Engineer: The target is a polymerase nucleotidyl transferase domain-containing protein from Candidatus Magnetominusculus xianensis, possibly shown here as a single domain of the full protein. Enzymes of this family transfer nucleotides onto other molecules.
Target sequence: MATRSNTTSKELLLKIKELQPELKKRFSVRSIGLFGSTATGLSNEQSDVDILVELDEPTFDHYMELKFRLEEALGCDVDLVLKDTLKPRLKPIIEKEVRYG
The binder is an antibody Fv, a paired VH and VL. I write H: and L: for its heavy and light chains, and number each one straight through from its first residue.
Starting sequences: VH: QVHLVQSGSELKKPGASVKVSCKASGYTYTHYLMKWVRQAPGQGLEWMGWIATKSGKPAYAQGFTGRFVFSLDTSVDTAFLEISSLKTEDTGIYYCATRFEFVIDKKSGQFVSVHVWGRGTLVTVSS VL: QSVLTQPPSASGTPGQSVNISCSGSSSNIGDNNVYWYQQLPGTAPKLLIYRNDQRPSGVPDRFSGSKSDTSASLAISGLRSEDEADYYCATQVFSEQTMLFGGGTKLTVL

The predicted pose of the binder on its target:
């Protein structure tokens, strides 16, 4: 009855919430959320986890190191997207869908 | 202090191989990403790619997906660049670079980071 | 054939100002942050500007960066002889997990 996708999304959000103090201090994360098929419950085991972030200091190092830290913590591949790089056409679509931790 | 120590200059003939090392040293630190940049004589900087220091997963920029291999020896915190089947156009200075991170106060979560480049390794390939 | 285009050279006299341009596209400079590196003769590059207009600690405020649309500019005011160096713009392309360098500009201080 409860989908494995919904349960997985909830588990991922809890992990992200637990990580937020660390992510803020180490990688300057201001906000972080799930979107895409993982957030909507349509994901399968081969889907990357789509994560939307805002960084106070969006350096190459912060972005890549955050991606690696999230992959380690979540145990899956992460497609990490900076909110400020979203194309104008995509931004309202993704922001409507995102579930913040 | 933290710094990156690169191996010394190399003189090679075409067709040989070379392995350049980049050792991270200093007191307690963390770093997640080692970057590699090439500079041919009289030319600009070229991004070669990176290697994740925890997983060992490399990524190569366009043009560096063949004869160039990034690797790690985590026991001595050293990254390597190996170039096989050397060509004369491989002559240049090879830099490694990273962001070091260390914790000042565990309870407050205060940390500091610093961006460091190695001094470069000159590789000369000539007949 | 660098994707990011810089003038190959620039010059000025001590005390003057100079601007070094960096032209790209929406997919690189337009969507992403710009960095500037200074390379003094015989040395490794040093980060001069990050995140379009921010200076690391120890970089004098006579160095400034800006970005508009698909172009970026490094301004150097109050030129000094020690500013004679090569200057590179760079941009990170997050979607490709990579960086791009400009071809470099050789600055001569007369």
């Amino acid at each position: 009855m409860a989908t494995r996708s919904n349960t997985t999304s909830k588990e991922l959000l809890l992990k992200i919430k637990e990580l937020q103090p660390e992510l803020k201090k180490r990688f300057s994360v201001r906000s972080i959320g799930l979107f895409g098929s993982t957030a909507t419950g349509l994901s399968n085991e081969q889907s990357d986890v789509d994560i939307l972030v805002e960084l106070d200091e969006p350096t190459f190092d912060h972005y890549m190191e955050l991606k690696f830290r999230l992959e380690e913590a979540l145990g899956c591949d992460v497609d990490l997207v900076l909110k400020d790089t979203l194309k104008p056409r995509l931004k309202p679509i993704i922001e409507k869908e995102v579930r913040y931790g | 202090q933290v710094h990156l120590v690169q191996s010394g200059s190399e003189l090679k003939k075409p067709g040989a191989s070379v392995k350049v090392s980049c050792k991270a040293s200093g007191y307690t630190y963390t770093h997640y990403l080692m970057k590699w940049v090439r500079q041919a004589p009289g030319q600009g900087l070229e991004w070669m790619g990176w290697i994740a220091t925890k997983s060992g997963k490399p990524a190569y920029a366009q043009g560096f997906t063949g004869r160039f291999v990034f690797s790690l020896d985590t026991s001595v915190d050293t990254a390597f660049l190996e170039i096989s089947s050397l060509k004369t156009e491989d002559t240049g200075i090879y830099y490694c670079a990273t962001r070091f991170e260390f914790v000042i106060d565990k309870k407050s979560g205060q940390f500091v980071s610093v961006h460091v480049w190695g001094r470069g390794t000159l590789v000369t390939v000539s007949s | 054939q660098s994707v990011l285009t810089q003038p190959p050279s620039a010059s000025g006299t001590p005390g003057q100002s100079v601007n070094i341009s960096c032209s790209g596209s929406s997919s690189n400079i337009g969507d992403n942050n710009v960095y500037w590196y200074q390379q003094l003769p015989g040395t490794a590059p040093k980060l001069l500007i990050y995140r379009n207009d921010q200076r690391p600690s120890g970089v004098p405020d006579r160095f400034s960066g800006s970005k508009s649309d698909t172009s970026a500019s490094l301004a150097i005011s109050g030129l000094r002889s020690e500013d004679e160096a090569d200057y590179y713009c760079a941009t990170q392309v997050f979607s490709e997990q990579t960086m791009l360098f400009g071809g470099g500009t050789k600055l001569t201080v007369l």
What does the site look like?

Analyst: First, a caution: all the structures here are modelled, and every effect on binding is a computed prediction, not a measurement. The site is mostly helical. One target helix offers Phe60, Met64 and Phe68 as a greasy strip, with acidic Asp61 and Glu65 beside it. Basic Lys25 and Arg26 lie to one side, and a loop around Asp56 to Thr59 lies on another. In the starting model the heavy chain covers the strip and the charged residues, while the light chain reaches the loop, Phe60 and Tyr63.

Engineer: The starting design is our first baseline. Step one is H:H31D, in CDR-H1. Tell me plainly whether it helps or harms the predicted binding.

Analyst: It harms it, by prediction, so the baseline stays. H:His31 has no lasting contact with the target, and the model can't place H:Asp31 reliably. The substitution swaps a mostly neutral ring for a negative charge, but the contacts don't explain the loss.

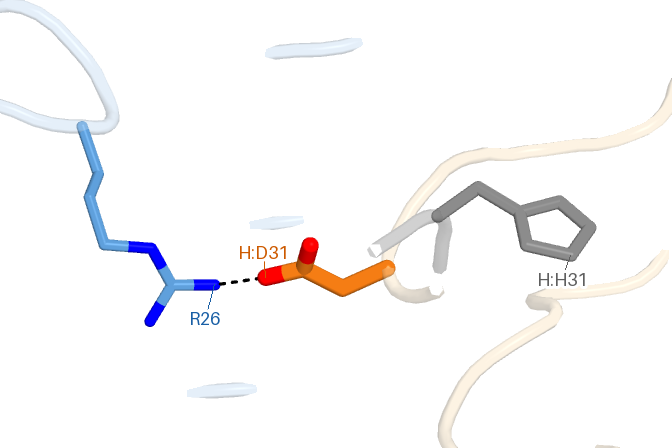
H:H31D in close-up, with the old side chain in gray, the new one in orange and the target's Arg26 in blue. Each close-up shows one of several predicted models, with close polar atoms joined by dashes; the description keeps to bonds found in a majority of the models.

Engineer: Next is H:Y32L, the neighbouring position. With respect to the target, is this variant predicted to improve on the baseline?

Analyst: No, it is predicted to be roughly equal, and it isn't carried forward. H:Tyr32 hydrogen-bonds to the target's Arg26 and packs against Arg26 and Glu65. H:Leu32 makes no steady contact at all. Elsewhere, H:Lys54 gains a salt bridge with target Glu72, and the side chain of H:Arg99 gains a hydrogen bond to the backbone of Arg26. Those gains may offset what the tyrosine gave.

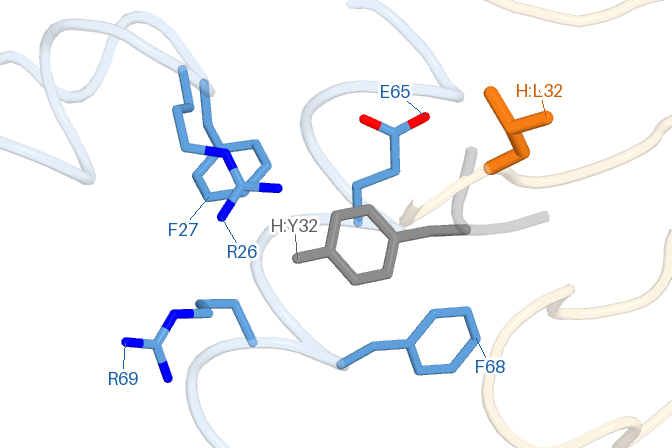
H:Y32L in close-up, with the target's Arg26, Phe27, Glu65, Phe68 and Arg69.

Engineer: Then H:K35L, also in CDR-H1. How does this substitution alter the modelled interaction?

Analyst: The interaction is greatly diminished, according to the prediction, and the baseline is unchanged. H:Lys35 packs on target Phe60 and forms a salt bridge with Asp61. H:Leu35 has no dependable modelled position. Leucine is greasy enough for Phe60 but has no charge to offer Asp61, which probably accounts for the drop.

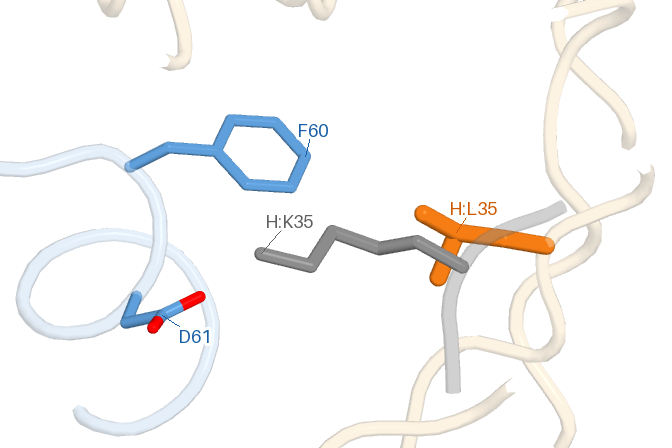
H:K35L in close-up, with the target's Phe60 and Asp61.

Engineer: Moving to CDR-H3, the step is H:R99N. Could it cost the binder some of its predicted grip?

Analyst: Yes, the grip is expected to loosen by a large margin, so the baseline holds. H:Arg99 packs on target Asp61 and pairs with Glu65 in a salt bridge. H:Asn99 can't be placed with confidence. Asparagine is polar but shorter and uncharged, so the likely loss is a positive charge facing two acids.

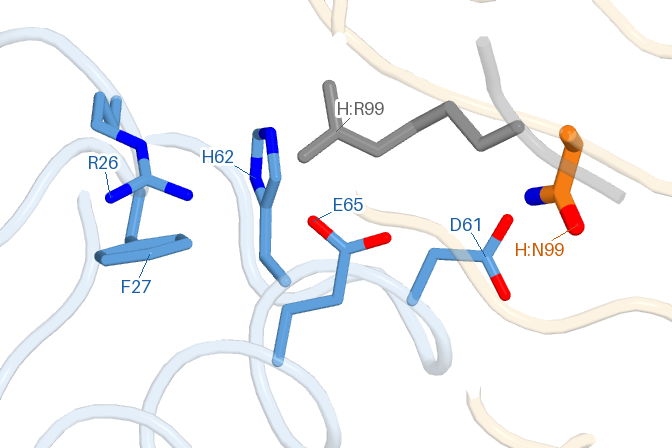
H:R99N in close-up, with the target's Arg26, Phe27, Asp61, His62 and Glu65.

Engineer: Back to position 35 with H:K35V. Is predicted binding diminished in this variant?

Analyst: Yes, and again by a large margin; the baseline keeps H:Lys35. The lysine's packing on Phe60 and its salt bridge with Asp61 are at stake, and the model gives no trustworthy placement for H:Val35. Like leucine, valine is uncharged, which fits the idea that Asp61 needs a positive partner here.

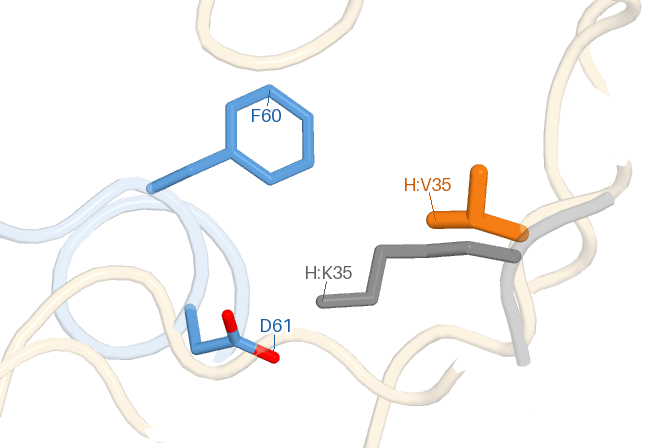
H:K35V laid onto the earlier design's pose, with the target's Phe60 and Asp61.

Engineer: Now the light chain: L:F94D, in CDR-L3. Does it help or harm, as far as the models can tell?

Analyst: It harms the predicted binding, and the baseline stays as it is. L:Phe94 packs on target Tyr63 and Leu82, and its backbone hydrogen-bonds to Tyr63. Where L:Asp94 would sit is unclear. A small, charged side chain is a poor replacement for a ring in a largely greasy spot, and that is the probable reason.

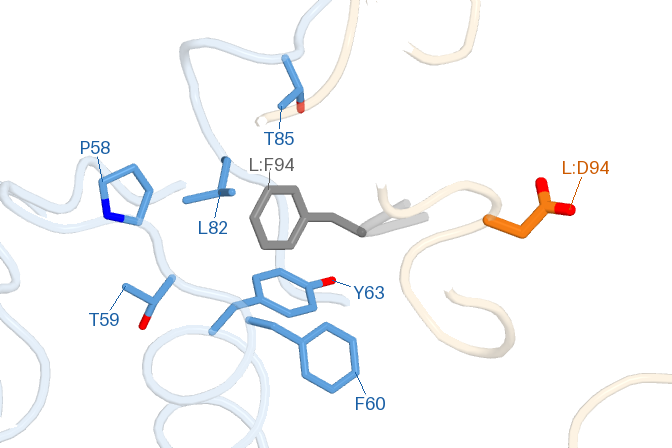
L:F94D laid onto the earlier design's pose, with the target's Pro58, Thr59, Phe60, Tyr63, Leu82 and Thr85.

Engineer: The next step is H:R99L. Is it predicted to be an improvement on the baseline?

Analyst: No, it is predicted to be a long step backward, and H:Arg99 remains. The arginine's contacts are the same as before: packing on Asp61 and a salt bridge with Glu65. The modelled position of H:Leu99 is too uncertain to read. Leucine brings bulk without charge, so bulk alone doesn't seem to satisfy these acids.

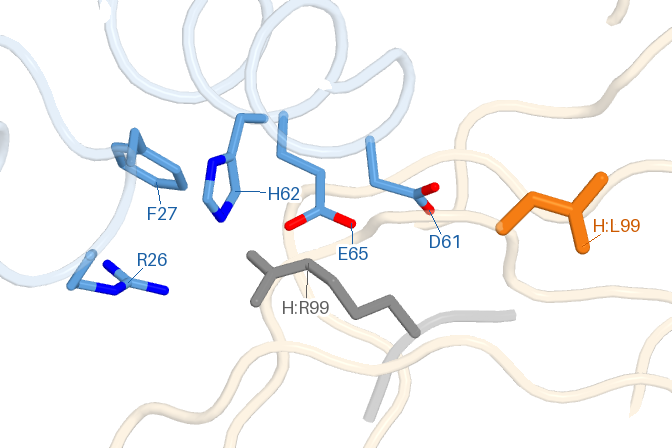
H:R99L laid onto the earlier design's pose, with the target's Arg26, Phe27, Asp61, His62 and Glu65.

Engineer: Here two substitutions arrive together, H:K35H/L:R51N. How do they alter the modelled interaction?

Analyst: They diminish it, by prediction, and neither is kept. H:Lys35 has its salt bridge with Asp61. In CDR-L2, the side chain of L:Arg51 hydrogen-bonds to the backbone of target Asp56 and packs on Pro58. Neither replacement settles into a reliable position. Histidine is usually neutral and asparagine always is, so both changes probably weaken the positive charge facing an acidic surface. The pair can't show how much each contributes.

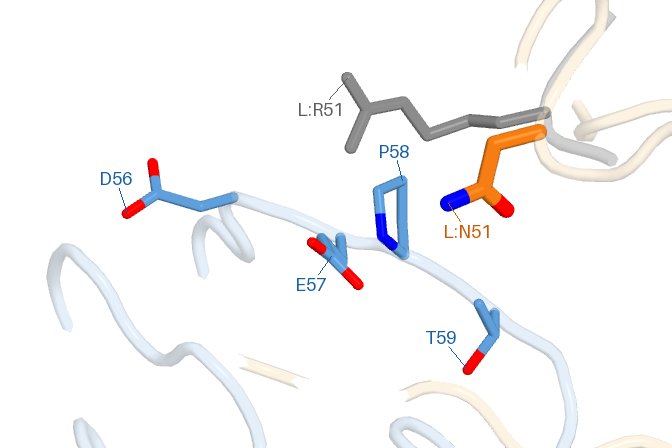
L:R51N laid onto the earlier design's pose, with the target's Asp56, Glu57, Pro58 and Thr59.

Engineer: Another pair: H:R99P/L:Y35L. Could it cost the binder some of its predicted grip?

Analyst: Yes, the grip is predicted to loosen, and the baseline is retained. H:Arg99 holds Glu65 and packs on Asp61, while L:Tyr35, in CDR-L1, only grazes Pro58, Thr59 and Phe60. Both new residues are poorly defined in the model. Proline has no charge for Glu65, a plausible cause, though the light-chain change may contribute too.

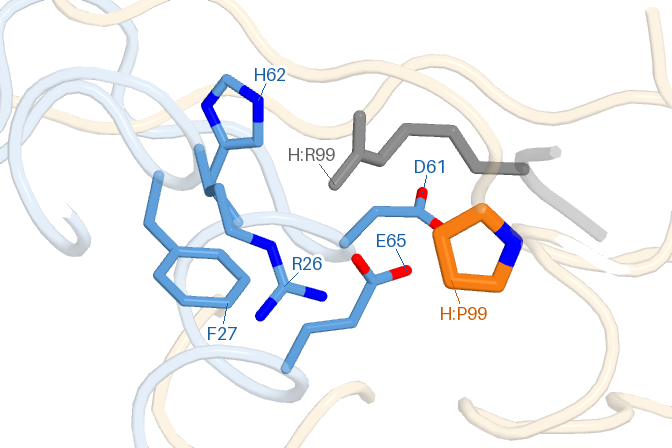
H:R99P laid onto the earlier design's pose, with the target's Arg26, Phe27, Asp61, His62 and Glu65.

Engineer: What about H:K35P/H:S108T? Is predicted binding diminished?

Analyst: Yes, heavily, so nothing is carried forward. H:Lys35 again stands to lose its salt bridge with Asp61. H:Ser108, in CDR-H3, contributes a hydrogen bond from its backbone to target Lys25. The model pins down neither H:Pro35 nor H:Thr108. Proline is uncharged and rigid, which probably hurts, but the two effects aren't separated.

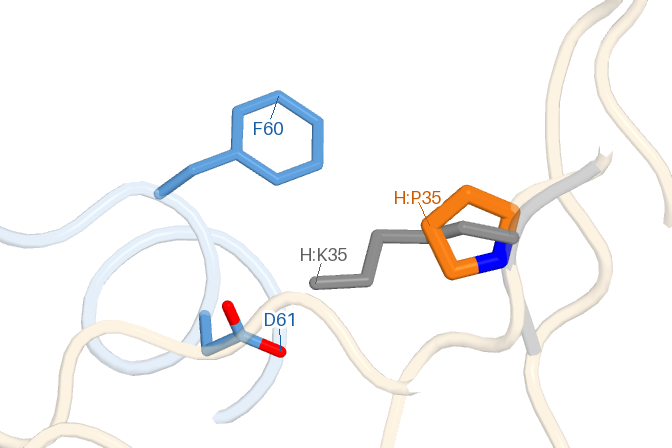
H:K35P laid onto the earlier design's pose, with the target's Phe60 and Asp61.

Engineer: Next is H:W50Y/L:N33K, in CDR-H2 and CDR-L1. Help or harm?

Analyst: Neither, really: the prediction is about level, and the baseline stands. The binder, however, is modelled in a different pose. H:Trp50 had packed on Phe60, Met64 and Phe68; H:Tyr50 instead packs on Gly75, and its side chain hydrogen-bonds to the backbone of Glu72. L:Asn33 had only brushed Pro58; L:Lys33 now contacts Asp48 and forms a salt bridge with Asp50. That suits a positive charge, but with the pose moved, the result says little about tyrosine at the original site.

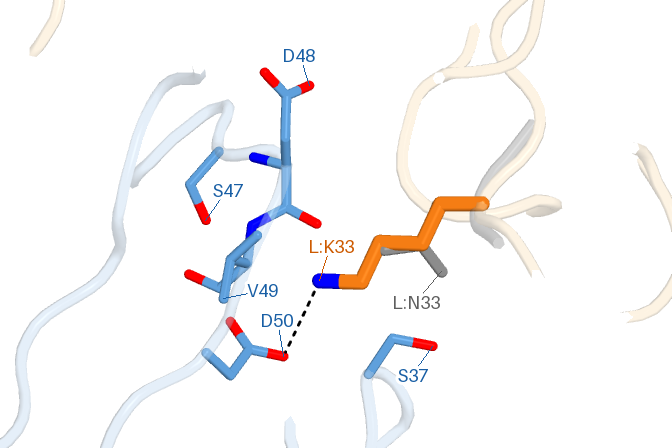
L:N33K with the old binder laid onto the new pose, and the target's Ser37, Ser47, Asp48, Val49 and Asp50.

Engineer: Same heavy-chain position, now H:W50E alone. Is it predicted to improve on the baseline?

Analyst: No, it is predicted to be a step backward, and H:Trp50 stays. The tryptophan lies against Phe60, Met64 and Phe68, all greasy. H:Glu50 has no well-defined place in the model. A negative charge is a poor match for that strip, which likely explains the result.

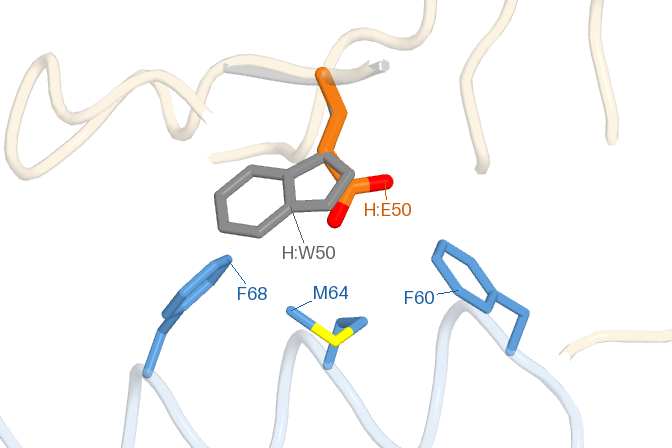
H:W50E laid onto the earlier design's pose, with the target's Phe60, Met64 and Phe68.

Engineer: Returning to CDR-L3, the substitution is L:F94I. How does it alter the modelled interaction?

Analyst: It leaves the interaction essentially unaltered, by prediction, so the baseline doesn't change. L:Ile94 keeps the packing on Tyr63 and Leu82 but loses the backbone hydrogen bond to Tyr63. On the heavy chain, H:Tyr32 loses its contacts with Arg26, and H:His115 no longer packs on Asp61. Isoleucine is still greasy, which may be why the position tolerates it when it rejects aspartate.

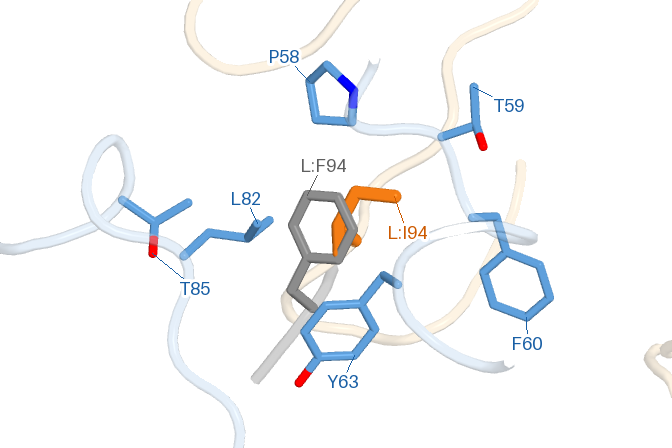
L:F94I in close-up, with the target's Pro58, Thr59, Phe60, Tyr63, Leu82 and Thr85.

Engineer: Step to H:F111Y, in CDR-H3. Could it cost the binder some of its predicted grip?

Analyst: No, the grip is predicted to tighten, and H:Tyr111 joins the baseline. Both the old phenylalanine and the new tyrosine pack on target Lys25 and Arg26, so the listed contacts don't explain the gain. Tyrosine keeps the aromatic ring and adds a polar hydroxyl, which may suit these charged neighbours better.

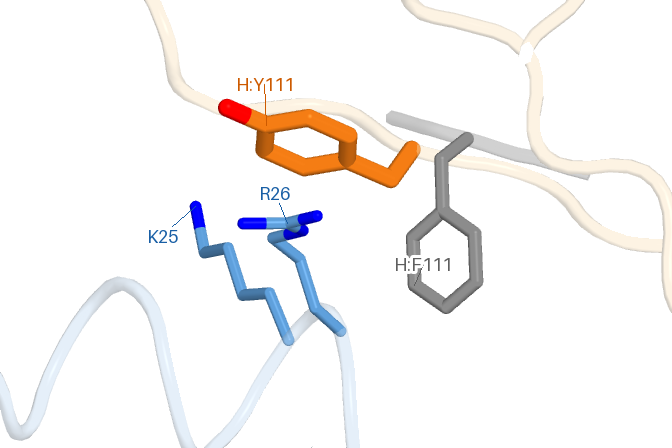
H:F111Y in close-up, with the target's Lys25 and Arg26.

Engineer: On that new baseline, take H:F102D, also in CDR-H3. Is predicted binding diminished?

Analyst: No, it is predicted to be enhanced, and H:Asp102 is carried forward. Neither residue has a steady contact with the target, so any effect is indirect. Nearby, H:Ile104 now packs on Lys25, H:Gln110 packs on Ser28, and H:Tyr111 gains a backbone-to-backbone hydrogen bond with Lys25. Against that, H:Leu33 loses Met64, H:Trp47 loses Phe60 and L:Arg51 loses Pro58. The loop's closer engagement around Lys25 may outweigh those losses.

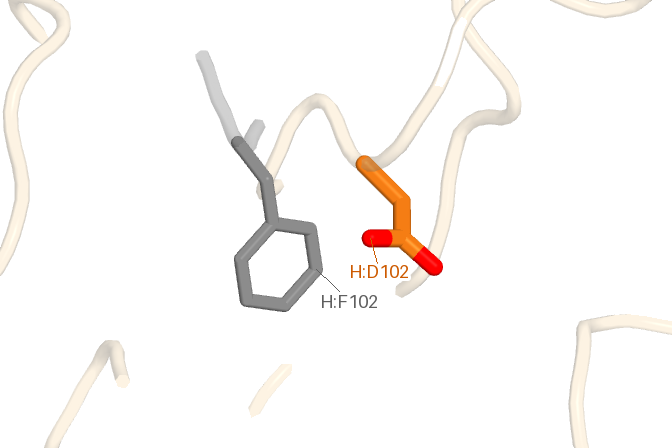
H:F102D in close-up, where no target residue is near enough to be drawn.

Engineer: From there, L:Q92W in CDR-L3. Does it help or harm?

Analyst: It harms the predicted binding, so L:Gln92 stays in the baseline. The glutamine's side chain hydrogen-bonds to Asp61 and to the backbone of Phe60 and Asp61, and it also packs on Phe60. L:Trp92 packs on Phe60 and Met64 but makes none of those hydrogen bonds. Several heavy-chain residues gain greasy contacts, yet H:His115 loses its hydrogen bond to Asp61, and L:Asn33 loses one to Glu57. Extra bulk apparently doesn't repay the lost polar contacts.

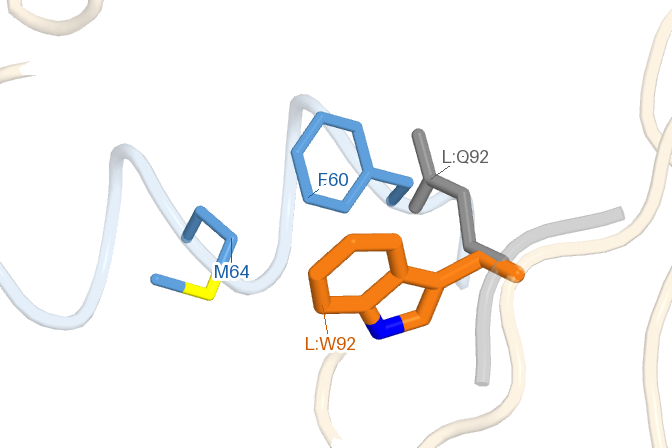
L:Q92W with the old binder laid onto the new pose, and the target's Phe60 and Met64.

Engineer: Now L:F94I/L:T98S, both in CDR-L3. Is the pair predicted to improve on the baseline?

Analyst: Yes, it is predicted to be an improvement, and both substitutions enter the baseline. L:Phe94 packs on Thr59, Phe60, Tyr63 and Leu82; L:Ile94 shifts to Pro58, Thr59 and Tyr63. L:Thr98 has no steady contact, and L:Ser98 only skims Phe60. L:Tyr35 gains a hydrogen bond to Glu57, and L:Gln92 now packs on Thr59. Smaller side chains may let the light chain sit better against the loop. L:F94I alone was neutral on the starting design, but the baseline has changed since, so credit can't be assigned to either substitution.

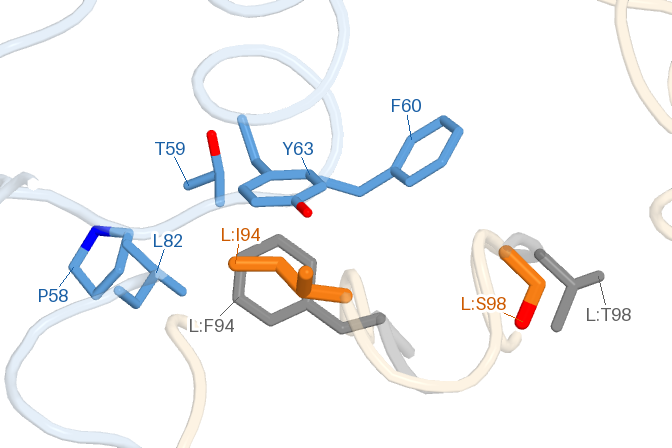
L:F94I/L:T98S in close-up, with the target's Pro58, Thr59, Phe60, Tyr63 and Leu82.

Engineer: So which design finishes best?

Analyst: The one carrying H:F102D, H:F111Y, L:F94I and L:T98S. It is predicted to be far better than the start, though its modelled interface is only moderately certain.
Final sequences: VH: QVHLVQSGSELKKPGASVKVSCKASGYTYTHYLMKWVRQAPGQGLEWMGWIATKSGKPAYAQGFTGRFVFSLDTSVDTAFLEISSLKTEDTGIYYCATRFEDVIDKKSGQYVSVHVWGRGTLVTVSS VL: QSVLTQPPSASGTPGQSVNISCSGSSSNIGDNNVYWYQQLPGTAPKLLIYRNDQRPSGVPDRFSGSKSDTSASLAISGLRSEDEADYYCATQVISEQSMLFGGGTKLTVL

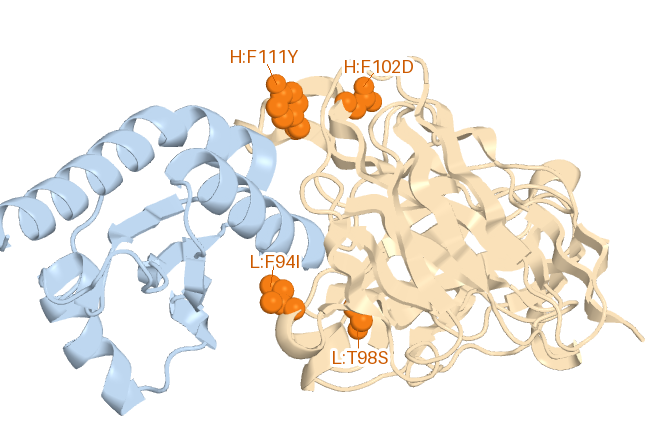
The whole final complex, with the target in pale blue, the binder in pale orange and the side chains that differ from the start as orange spheres.

Engineer: What does this target want from a binder?

Analyst: The predictions favor positive charge facing the acidic helix residues. Keep lysine at H:35 for Asp61: leucine and valine are both predicted far worse, and histidine and proline also fared badly, though each came with a second change. Keep arginine at H:99 for Glu65 and Asp61: asparagine and leucine are far worse, and proline also lost ground as part of a pair.

Over Phe60, Met64 and Phe68, the predictions favor tryptophan at H:50 and disfavor glutamate; tyrosine remains unresolved because the pose moved. At L:94 they favor a greasy side chain, either phenylalanine or isoleucine, over aspartate. At L:92, glutamine's hydrogen bonds around Asp61 look more valuable than tryptophan's bulk.

Beside Lys25 and Arg26, tyrosine at H:111 is preferred to phenylalanine. Aspartate at H:102 also beats phenylalanine, despite touching nothing on the target. H:32 seems forgiving, since leucine matches tyrosine there, while aspartate at H:31 is disfavored for reasons the contacts don't show.

In short, avoid uncharged side chains where Asp61 and Glu65 need a partner, avoid acids against the greasy surface, and don't trade well-placed hydrogen bonds for size alone.